Engineer: A helix glutamate flanked by hydrophobic side chains stands out in this site on a Bacillaceae competence protein.

The target sequence is: MKKECILNKYIANERTMTIMPMEAIEYGTVVKEVDRTVYVKETPFDIIKENLLIGGSDFDGRRRSITYKLGMQKRLPMPINPPRNIYAFPTHAPRQFHCQWIFTEHIDHIHPVKHNKKFKSAIIFKNGEKIFTEVSPYILETQIIKSWRVRKSMEDRKDIRQ

The starting nanobody is: DVQLVESGGGLVQPGGSLRLSCAASGFTFSDYAMGWFRQAPGKEREFIGAIRRTLGETYYAVSEKGRFTISRDNSKNTLYLQMNSLRPEDTAVYYCAATDKISVRLSGLKLYDYWGQGTLVTVSS

Co-folded model of the target and the binder:
Amino acid sequence: MKKECILNKYIANERTMTIMPMEAIEYGTVVKEVDRTVYVKETPFDIIKENLLIGGSDFDGRRRSITYKLGMQKRLPMPINPPRNIYAFPTHAPRQFHCQWIFTEHIDHIHPVKHNKKFKSAIIFKNGEKIFTEVSPYILETQIIKSWRVRKSMEDRKDIRQ
Amino acid sequence: DVQLVESGGGLVQPGGSLRLSCAASGFTFSDYAMGWFRQAPGKEREFIGAIRRTLGETYYAVSEKGRFTISRDNSKNTLYLQMNSLRPEDTAVYYCAATDKISVRLSGLKLYDYWGQGTLVTVSS
């Protein structure tokens, strides 16, 4: 039986698989961790922005840096906590209501959903759980490619932190 | 009726080059990621590299970096492996494989649903 938890603030961690919008009056976000579900009042984008601030950065500064270094423009993957290998990519523009944040270390695979006009992809996590998204497999694969490039750019700088 | 048919194998001298082809049918080629694997006698099947359906992004096993080039031609439903500077240890049966799944890592054998029957490459004097 899966644990459920309510938190006022959410800090992404090694167990965080996805941060998703929730259509409920009381909560803006449902977070799926490997072994629990967390409900949070704030929106997914607010959670991401706060996590970046705690880590000493801000969203717009991170966005500009990634664009400058890597030439990326849209749906930018975010290095939430690079030393702990915590990276996430958005499925949509971050300000869009339906935007989900997917934590790349937890992805096992993604496959197309062919019989459902609403959902185009299923994301399968390493613990066997899945979520559905309206975002095409093409877009999700592009996000995986971008996430790998962002991670690589952060790893190239780890000599400074030794 | 999915088919993957490798061709272009044969005998080549050390230092030589070969280009392998994999002709695909029975599925929408552009929707699939494609991989190359090989199996030397008495050894396990090993990953060489792969090409994603998106942006033509390629990934190679660390040991093969720089000698092998993977490409695809969606108009011909064909995957290619260009092998240069061949060595006797490259002697193996070469397989192409296909998947419509997306993964962070493309090297896993279980990712691929369809496999060719292989083409033999022998590198010897």

Analyst: Every structure and binding effect here is computed by a predictive model, not measured. That glutamate, target E141, forms salt bridges with R52 and R53 in the nanobody's CDR2 loop, while CDR3 lies along the target strand from D108 to P112.

Engineer: Take nanobody replacements R to Y at position 53 and I to R at position 102. R53 pairs with target E141; I102, in CDR3, touches target I110, P137 and E141. What is the predicted consequence?

Analyst: Probably far weaker engagement, with no reliable pose. Losing a salt bridge or putting charge on a largely hydrophobic patch could be responsible. The starting design remains the current lead.

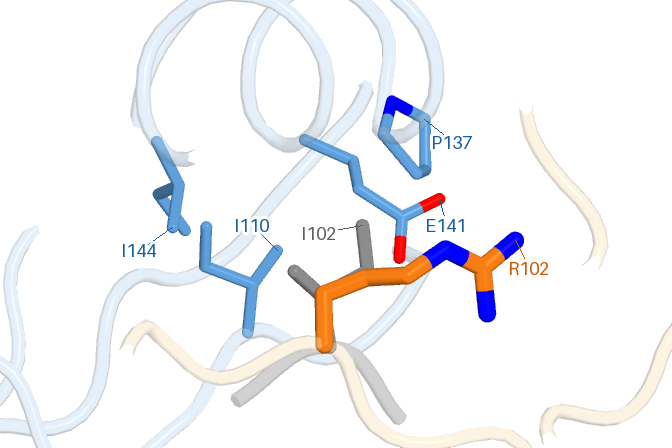
I to R at position 102 near target I110, P137, E141 and I144, with the old side chain gray, the new orange and target residues blue. These views use one predicted model apiece and draw its polar contacts as dashes; the text follows the consensus of the predictions, so the two can differ.

Engineer: How is binding affected by R to T at position 105? This CDR3 arginine sits near the similarly charged target K126.

Analyst: Very negatively, in the prediction. The model cannot place the nanobody confidently, so R105 stays. Removing a repulsion would ordinarily help, and the contacts don't explain this result.

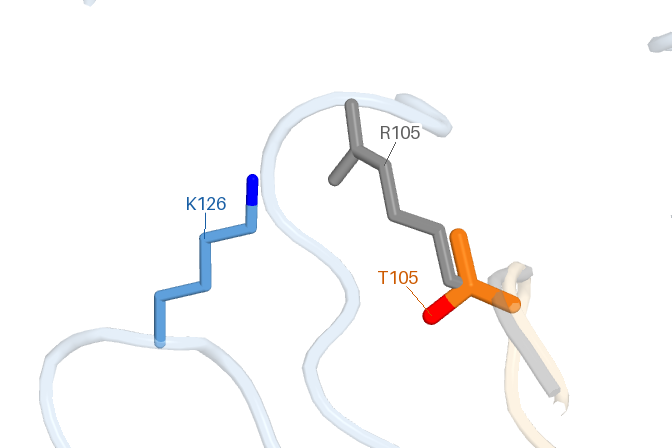
R to T at position 105, overlaid on the earlier pose beside target K126.

Engineer: Is binding preserved with R to H at position 52 and R to K at position 53? Both arginines pair with target E141, and R52 also touches target I145.

Analyst: No, it's predicted to fall sharply, with no dependable pose. Histidine is mostly neutral and lysine offers fewer hydrogen bonds, so they may hold the glutamate poorly. Both arginines stay.

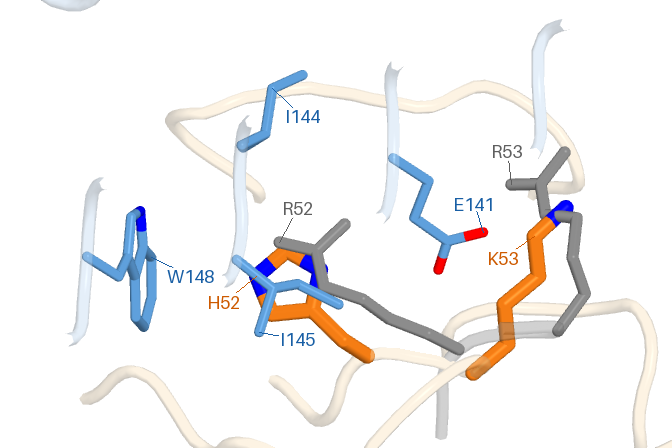
R to H at position 52 and R to K at position 53, with target E141, I144, I145 and W148.

Engineer: Predict the consequence of Y to F at position 59 and D to L at position 100. Y59 in CDR2 grazes target I145; D100 in CDR3 rests on target P112.

Analyst: Probably no change in engagement, so neither is kept. F59 brushes target W148, and L100 brushes target I110 and P112, perhaps too lightly to matter.

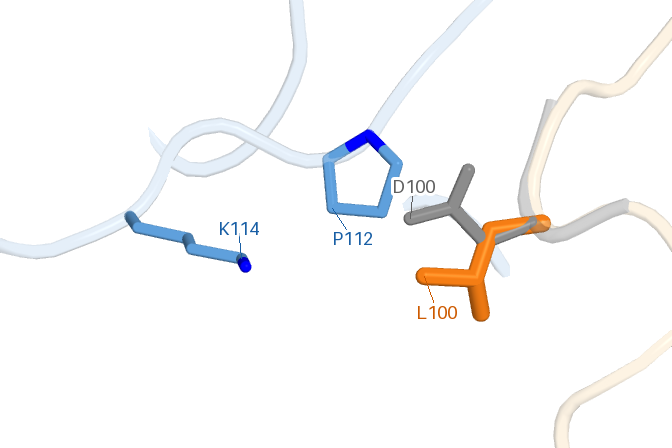
D to L at position 100, with target P112 and K114.

Engineer: How is binding affected by L to I at position 55 and K to Y at position 101? L55 in CDR2 contacts target I145; K101 in CDR3 contacts target H109.

Analyst: The predicted effect is strongly negative, and both are dropped. No convincing pose emerges to show whether the altered branching or the bulky ring is responsible.

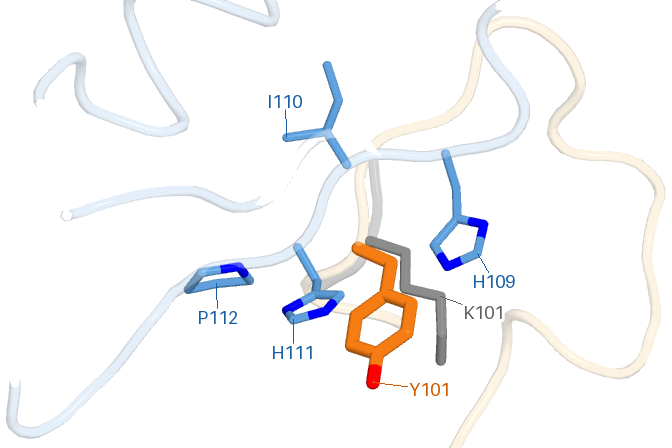
K to Y at position 101, with target H109, I110, H111 and P112.

Engineer: Is binding preserved with T to V at position 54 and G to R at position 108? T54 touches target Y138, E141, T142 and I145, hydrogen bonding to the glutamate. G108 in CDR3 has no lasting contact.

Analyst: Preserved and improved, the model predicts, making this the current lead. V54 keeps those neighbours without the hydrogen bonds, and nanobody I102 reaches target I144. Nanobody R108 forms a salt bridge with target D108 and hydrogen bonds to its backbone. Nonpolar packing, the new charge pair or both may contribute.

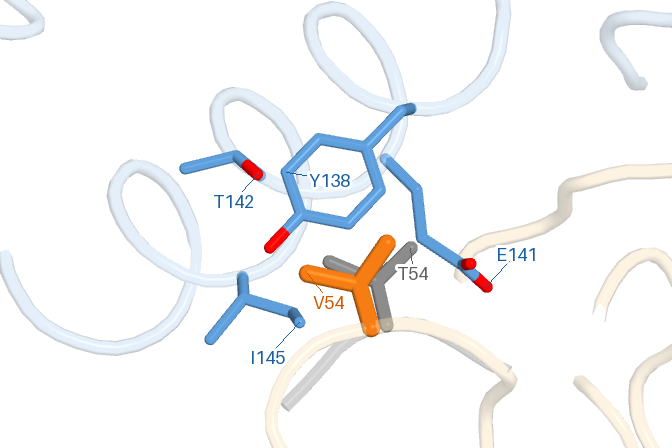
T to V at position 54, with target Y138, E141, T142 and I145.

Engineer: What do you expect from A to I at position 33, a CDR1 residue with no consistent target contact?

Analyst: Probably much weaker engagement, so alanine stays. I33 presses on target E141, and nanobody I102 loses target I144, although nanobody L55 and S103 gain packing. The hydrophobic bulk may crowd the glutamate and its charged partners.

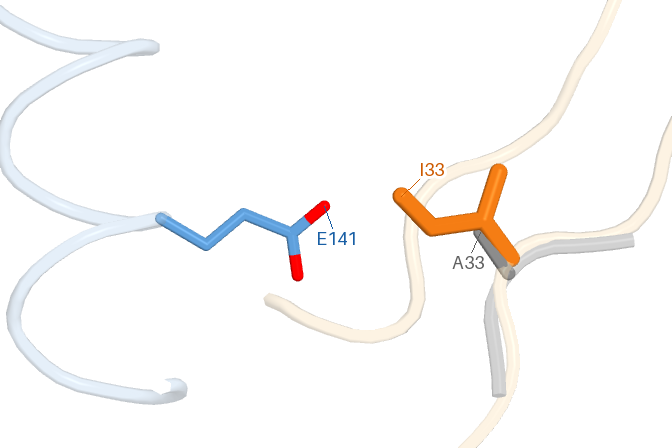
A to I at position 33, beside target E141.

Engineer: How is binding affected by S to G at position 103 and R to G at position 108? Both CDR3 residues hydrogen bond to the backbone of target D108, and the arginine also pairs with its charge.

Analyst: Very negatively, by prediction, and neither is kept. G103 only skims target D108 and I144, and G108 loses contact. Lost polar bonds and a floppier loop are plausible causes.

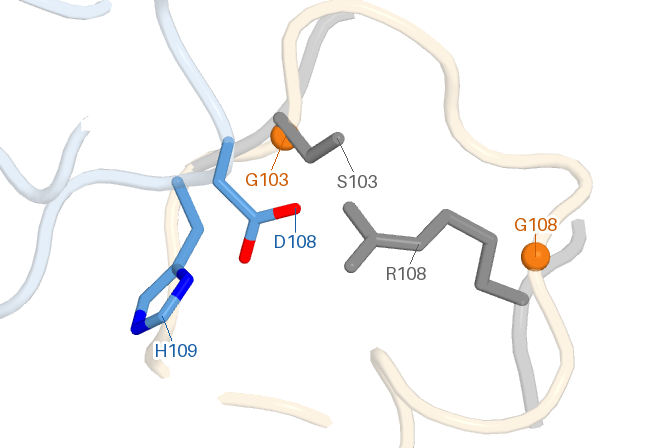
S to G at position 103 and R to G at position 108, with target D108 and H109.

Engineer: Is binding preserved with L to F at position 55 and S to L at position 103? L55 now only grazes target I145, while S103 bonds to the backbone of target D108.

Analyst: It's predicted to improve, and both join the current lead. F55 spreads over target T142, I145 and R149, while L103 just brushes target H109. Nanobody R52, D100 and K101 gain target W148, K114 and H111 respectively, though packing on target I144 is lost. The ring's wider coverage may help, but its share isn't isolated.

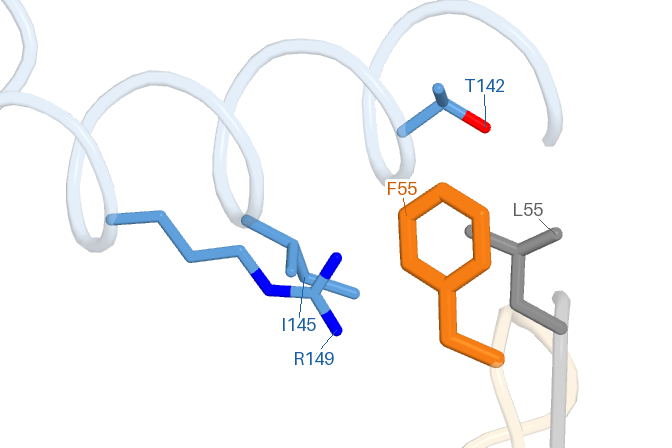
L to F at position 55, with target T142, I145 and R149.

Engineer: Predict the consequence of K to H at position 101 and I to M at position 102. K101 touches target H111. I102 contacts target I110, P137 and E141, and shares a backbone hydrogen bond with I110.

Analyst: Probably far weaker engagement, so both are dropped. H101 adds target P112. M102 keeps the backbone bond but trades target P137 for I144, suggesting that a long, flexible chain fits less well.

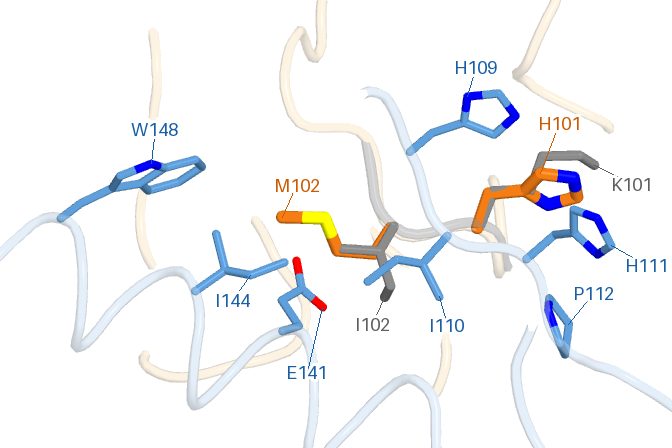
K to H at position 101 and I to M at position 102, with target residues including I110, H111, P112 and I144.

Engineer: How is binding affected by R to F at position 52 and L to V at position 111? R52 pairs with target E141 and lies against target I145 and W148; L111 in CDR3 touches target H109.

Analyst: The model expects a large loss, so the current lead stands. F52 keeps the packing without the salt bridge, V111 loses contact, and nanobody D100 parts from target P112 and K114. Any of these could matter.

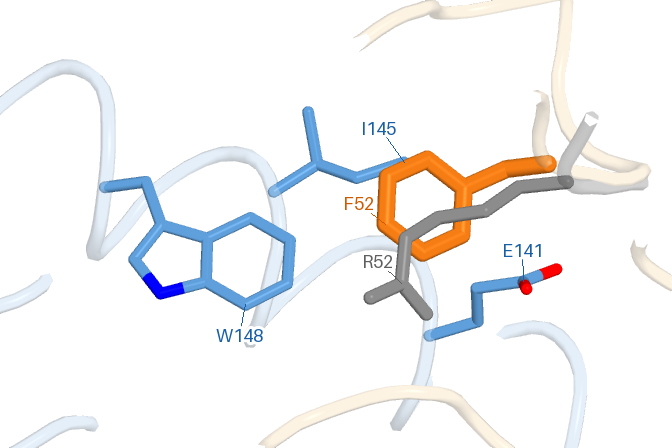
R to F at position 52, with target E141, I145 and W148.

Engineer: Is binding preserved with F to L at position 55 and R to G at position 108? F55 covers target T142, I145 and R149, and R108 pairs with target D108.

Analyst: No, predicted binding is greatly reduced, and neither reversal is kept. L55 reaches only target I145, and G108 has no stable partner. The ring, the charge pair or both appear valuable.

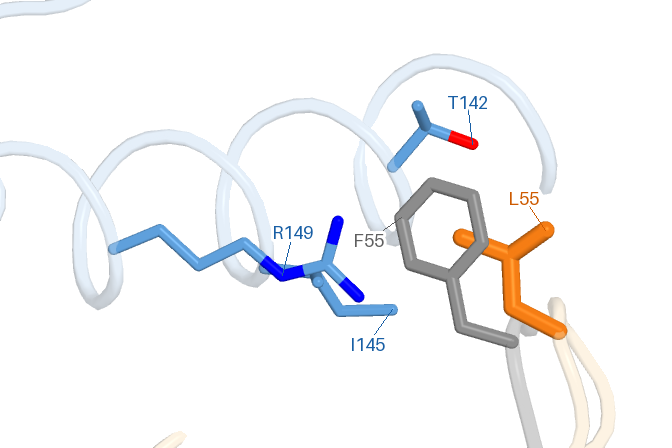
F to L at position 55, with target T142, I145 and R149.

Engineer: What is expected from R to F at position 52 with K to T at position 101? R52 meets target E141, I145 and W148; K101 meets target H111.

Analyst: Probably much weaker engagement, so both are discarded. T101 touches target H109 and hydrogen bonds to target H111, while F52 again packs without a salt bridge. That missing charge is the likely common factor.

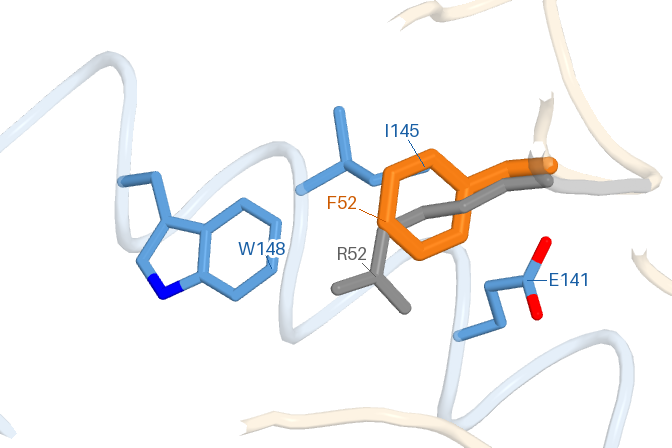
R to F at position 52, beside target E141, I145 and W148.

Engineer: How is binding affected by R to M at position 52 and V to I at position 54? R52 has those same partners, and V54 sits against target Y138, E141, T142 and I145.

Analyst: Very negatively, the model suggests, leaving the current lead unchanged. I54 keeps its neighbours, but M52 retains only target I145, and nanobody E57 loses its salt bridge to target R149. Hydrophobic contact seems a poor substitute for those charge pairs.

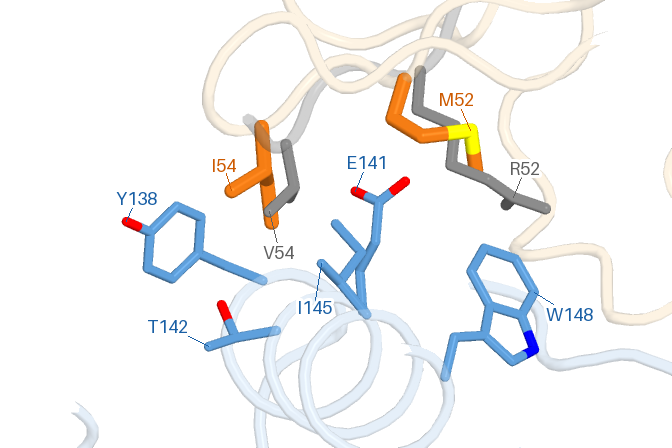
R to M at position 52 and V to I at position 54, with target Y138, E141, T142, I145 and W148.

Engineer: Is binding preserved with I to V at position 102 alone? The isoleucine contacts target I110, P137 and E141, with its backbone bonded to the strand.

Analyst: Preserved and improved, by prediction, so V102 enters the current lead. It keeps all those contacts, and nanobody R53 gains target Y138. A smaller branched side chain may let the loops settle more comfortably.

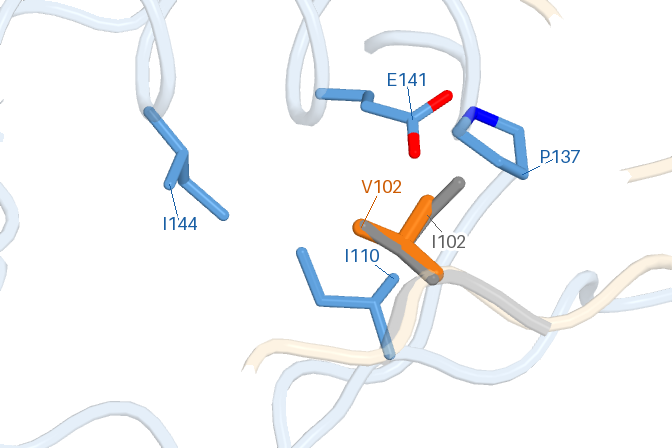
I to V at position 102, with target I110, P137, E141 and I144.

Engineer: Predict the consequence of K to V at position 101, where lysine rests against target H111.

Analyst: Probably no change in engagement, so lysine stays. V101 touches target H109 and H111, which suggests that this position can do without a positive charge.

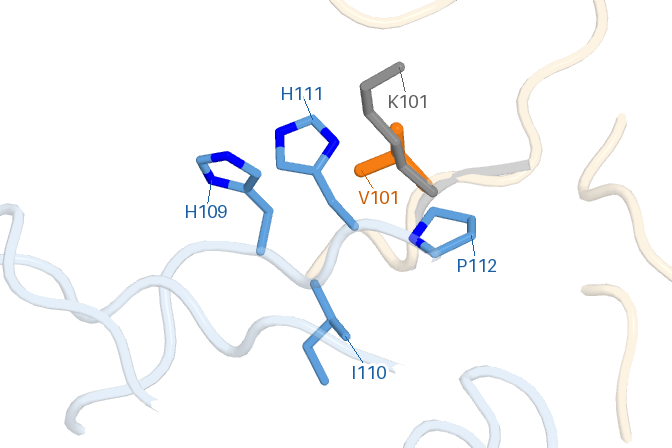
K to V at position 101, with target H109, I110, H111 and P112.

Engineer: How is binding affected by F to R at position 55? The ring now lies on target T142 and I145.

Analyst: Negatively, in the model, so phenylalanine stays. R55 finds no stable contact, and nanobody E57 loses its salt bridge to target R149. Arginine probably covers this surface poorly and may be repelled by that target arginine.

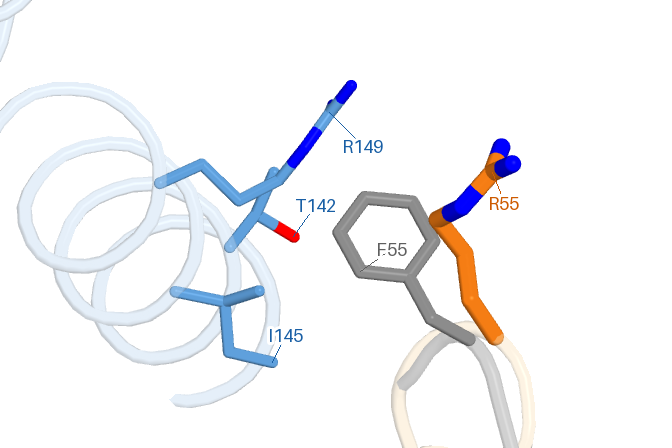
F to R at position 55, with target T142, I145 and R149.

Engineer: Is binding preserved with R to N at position 52 and E to R at position 57? These CDR2 residues pair with target E141 and R149 respectively, and both touch target I145.

Analyst: No, a steep drop is predicted, and neither is kept. N52 touches target E141 and R57 touches target W148, but both salt bridges are gone, which likely explains the loss.

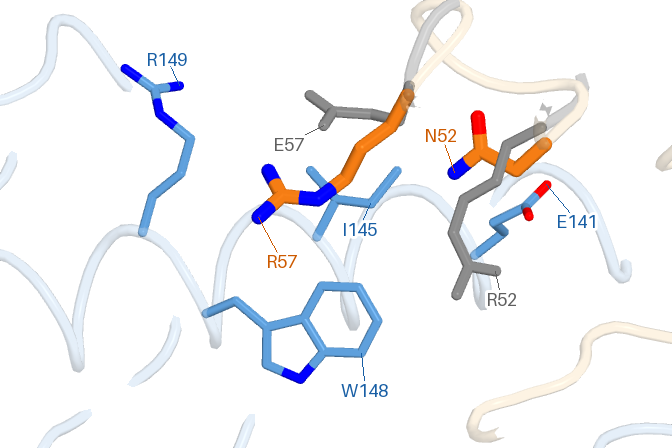
R to N at position 52 and E to R at position 57, with target E141, I145, W148 and R149.

Engineer: Which design comes out best overall?

Analyst: The one carrying V54, F55, V102, L103 and R108. Its interface is confidently modelled, and its predicted binding is far better than the start's.

Its sequence is: DVQLVESGGGLVQPGGSLRLSCAASGFTFSDYAMGWFRQAPGKEREFIGAIRRVFGETYYAVSEKGRFTISRDNSKNTLYLQMNSLRPEDTAVYYCAATDKVLVRLSRLKLYDYWGQGTLVTVSS

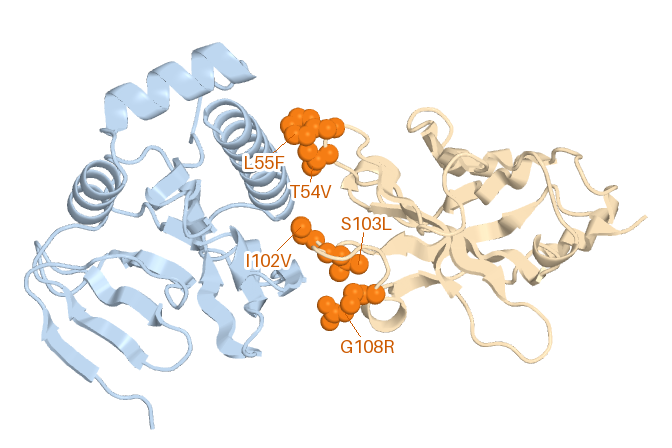
The final complex, with the target pale blue, the nanobody pale orange and side chains that differ from the start as orange spheres.

Engineer: So what does this target want from a binder?

Analyst: Along the helix, the predictions favor matched charges around hydrophobic packing. Nanobody R52 and R53 pair with target E141, and nanobody E57 with target R149, while a compact valine at 54 and an aromatic ring at 55 cover target T142 and I145. Along the strand, they favor a small branched residue at 102, backbone bonded to target I110, and arginine at 108 facing target D108. Many replacements came in pairs, so the preferences at 55 and 102 have the most direct support.

Nanobody positions 100 and 101 tolerate some hydrophobic replacements. The predictions argue against bulk at 33, positive charge at 55, threonine at 105 and giving up R52, since every variant lacking that arginine fares far worse.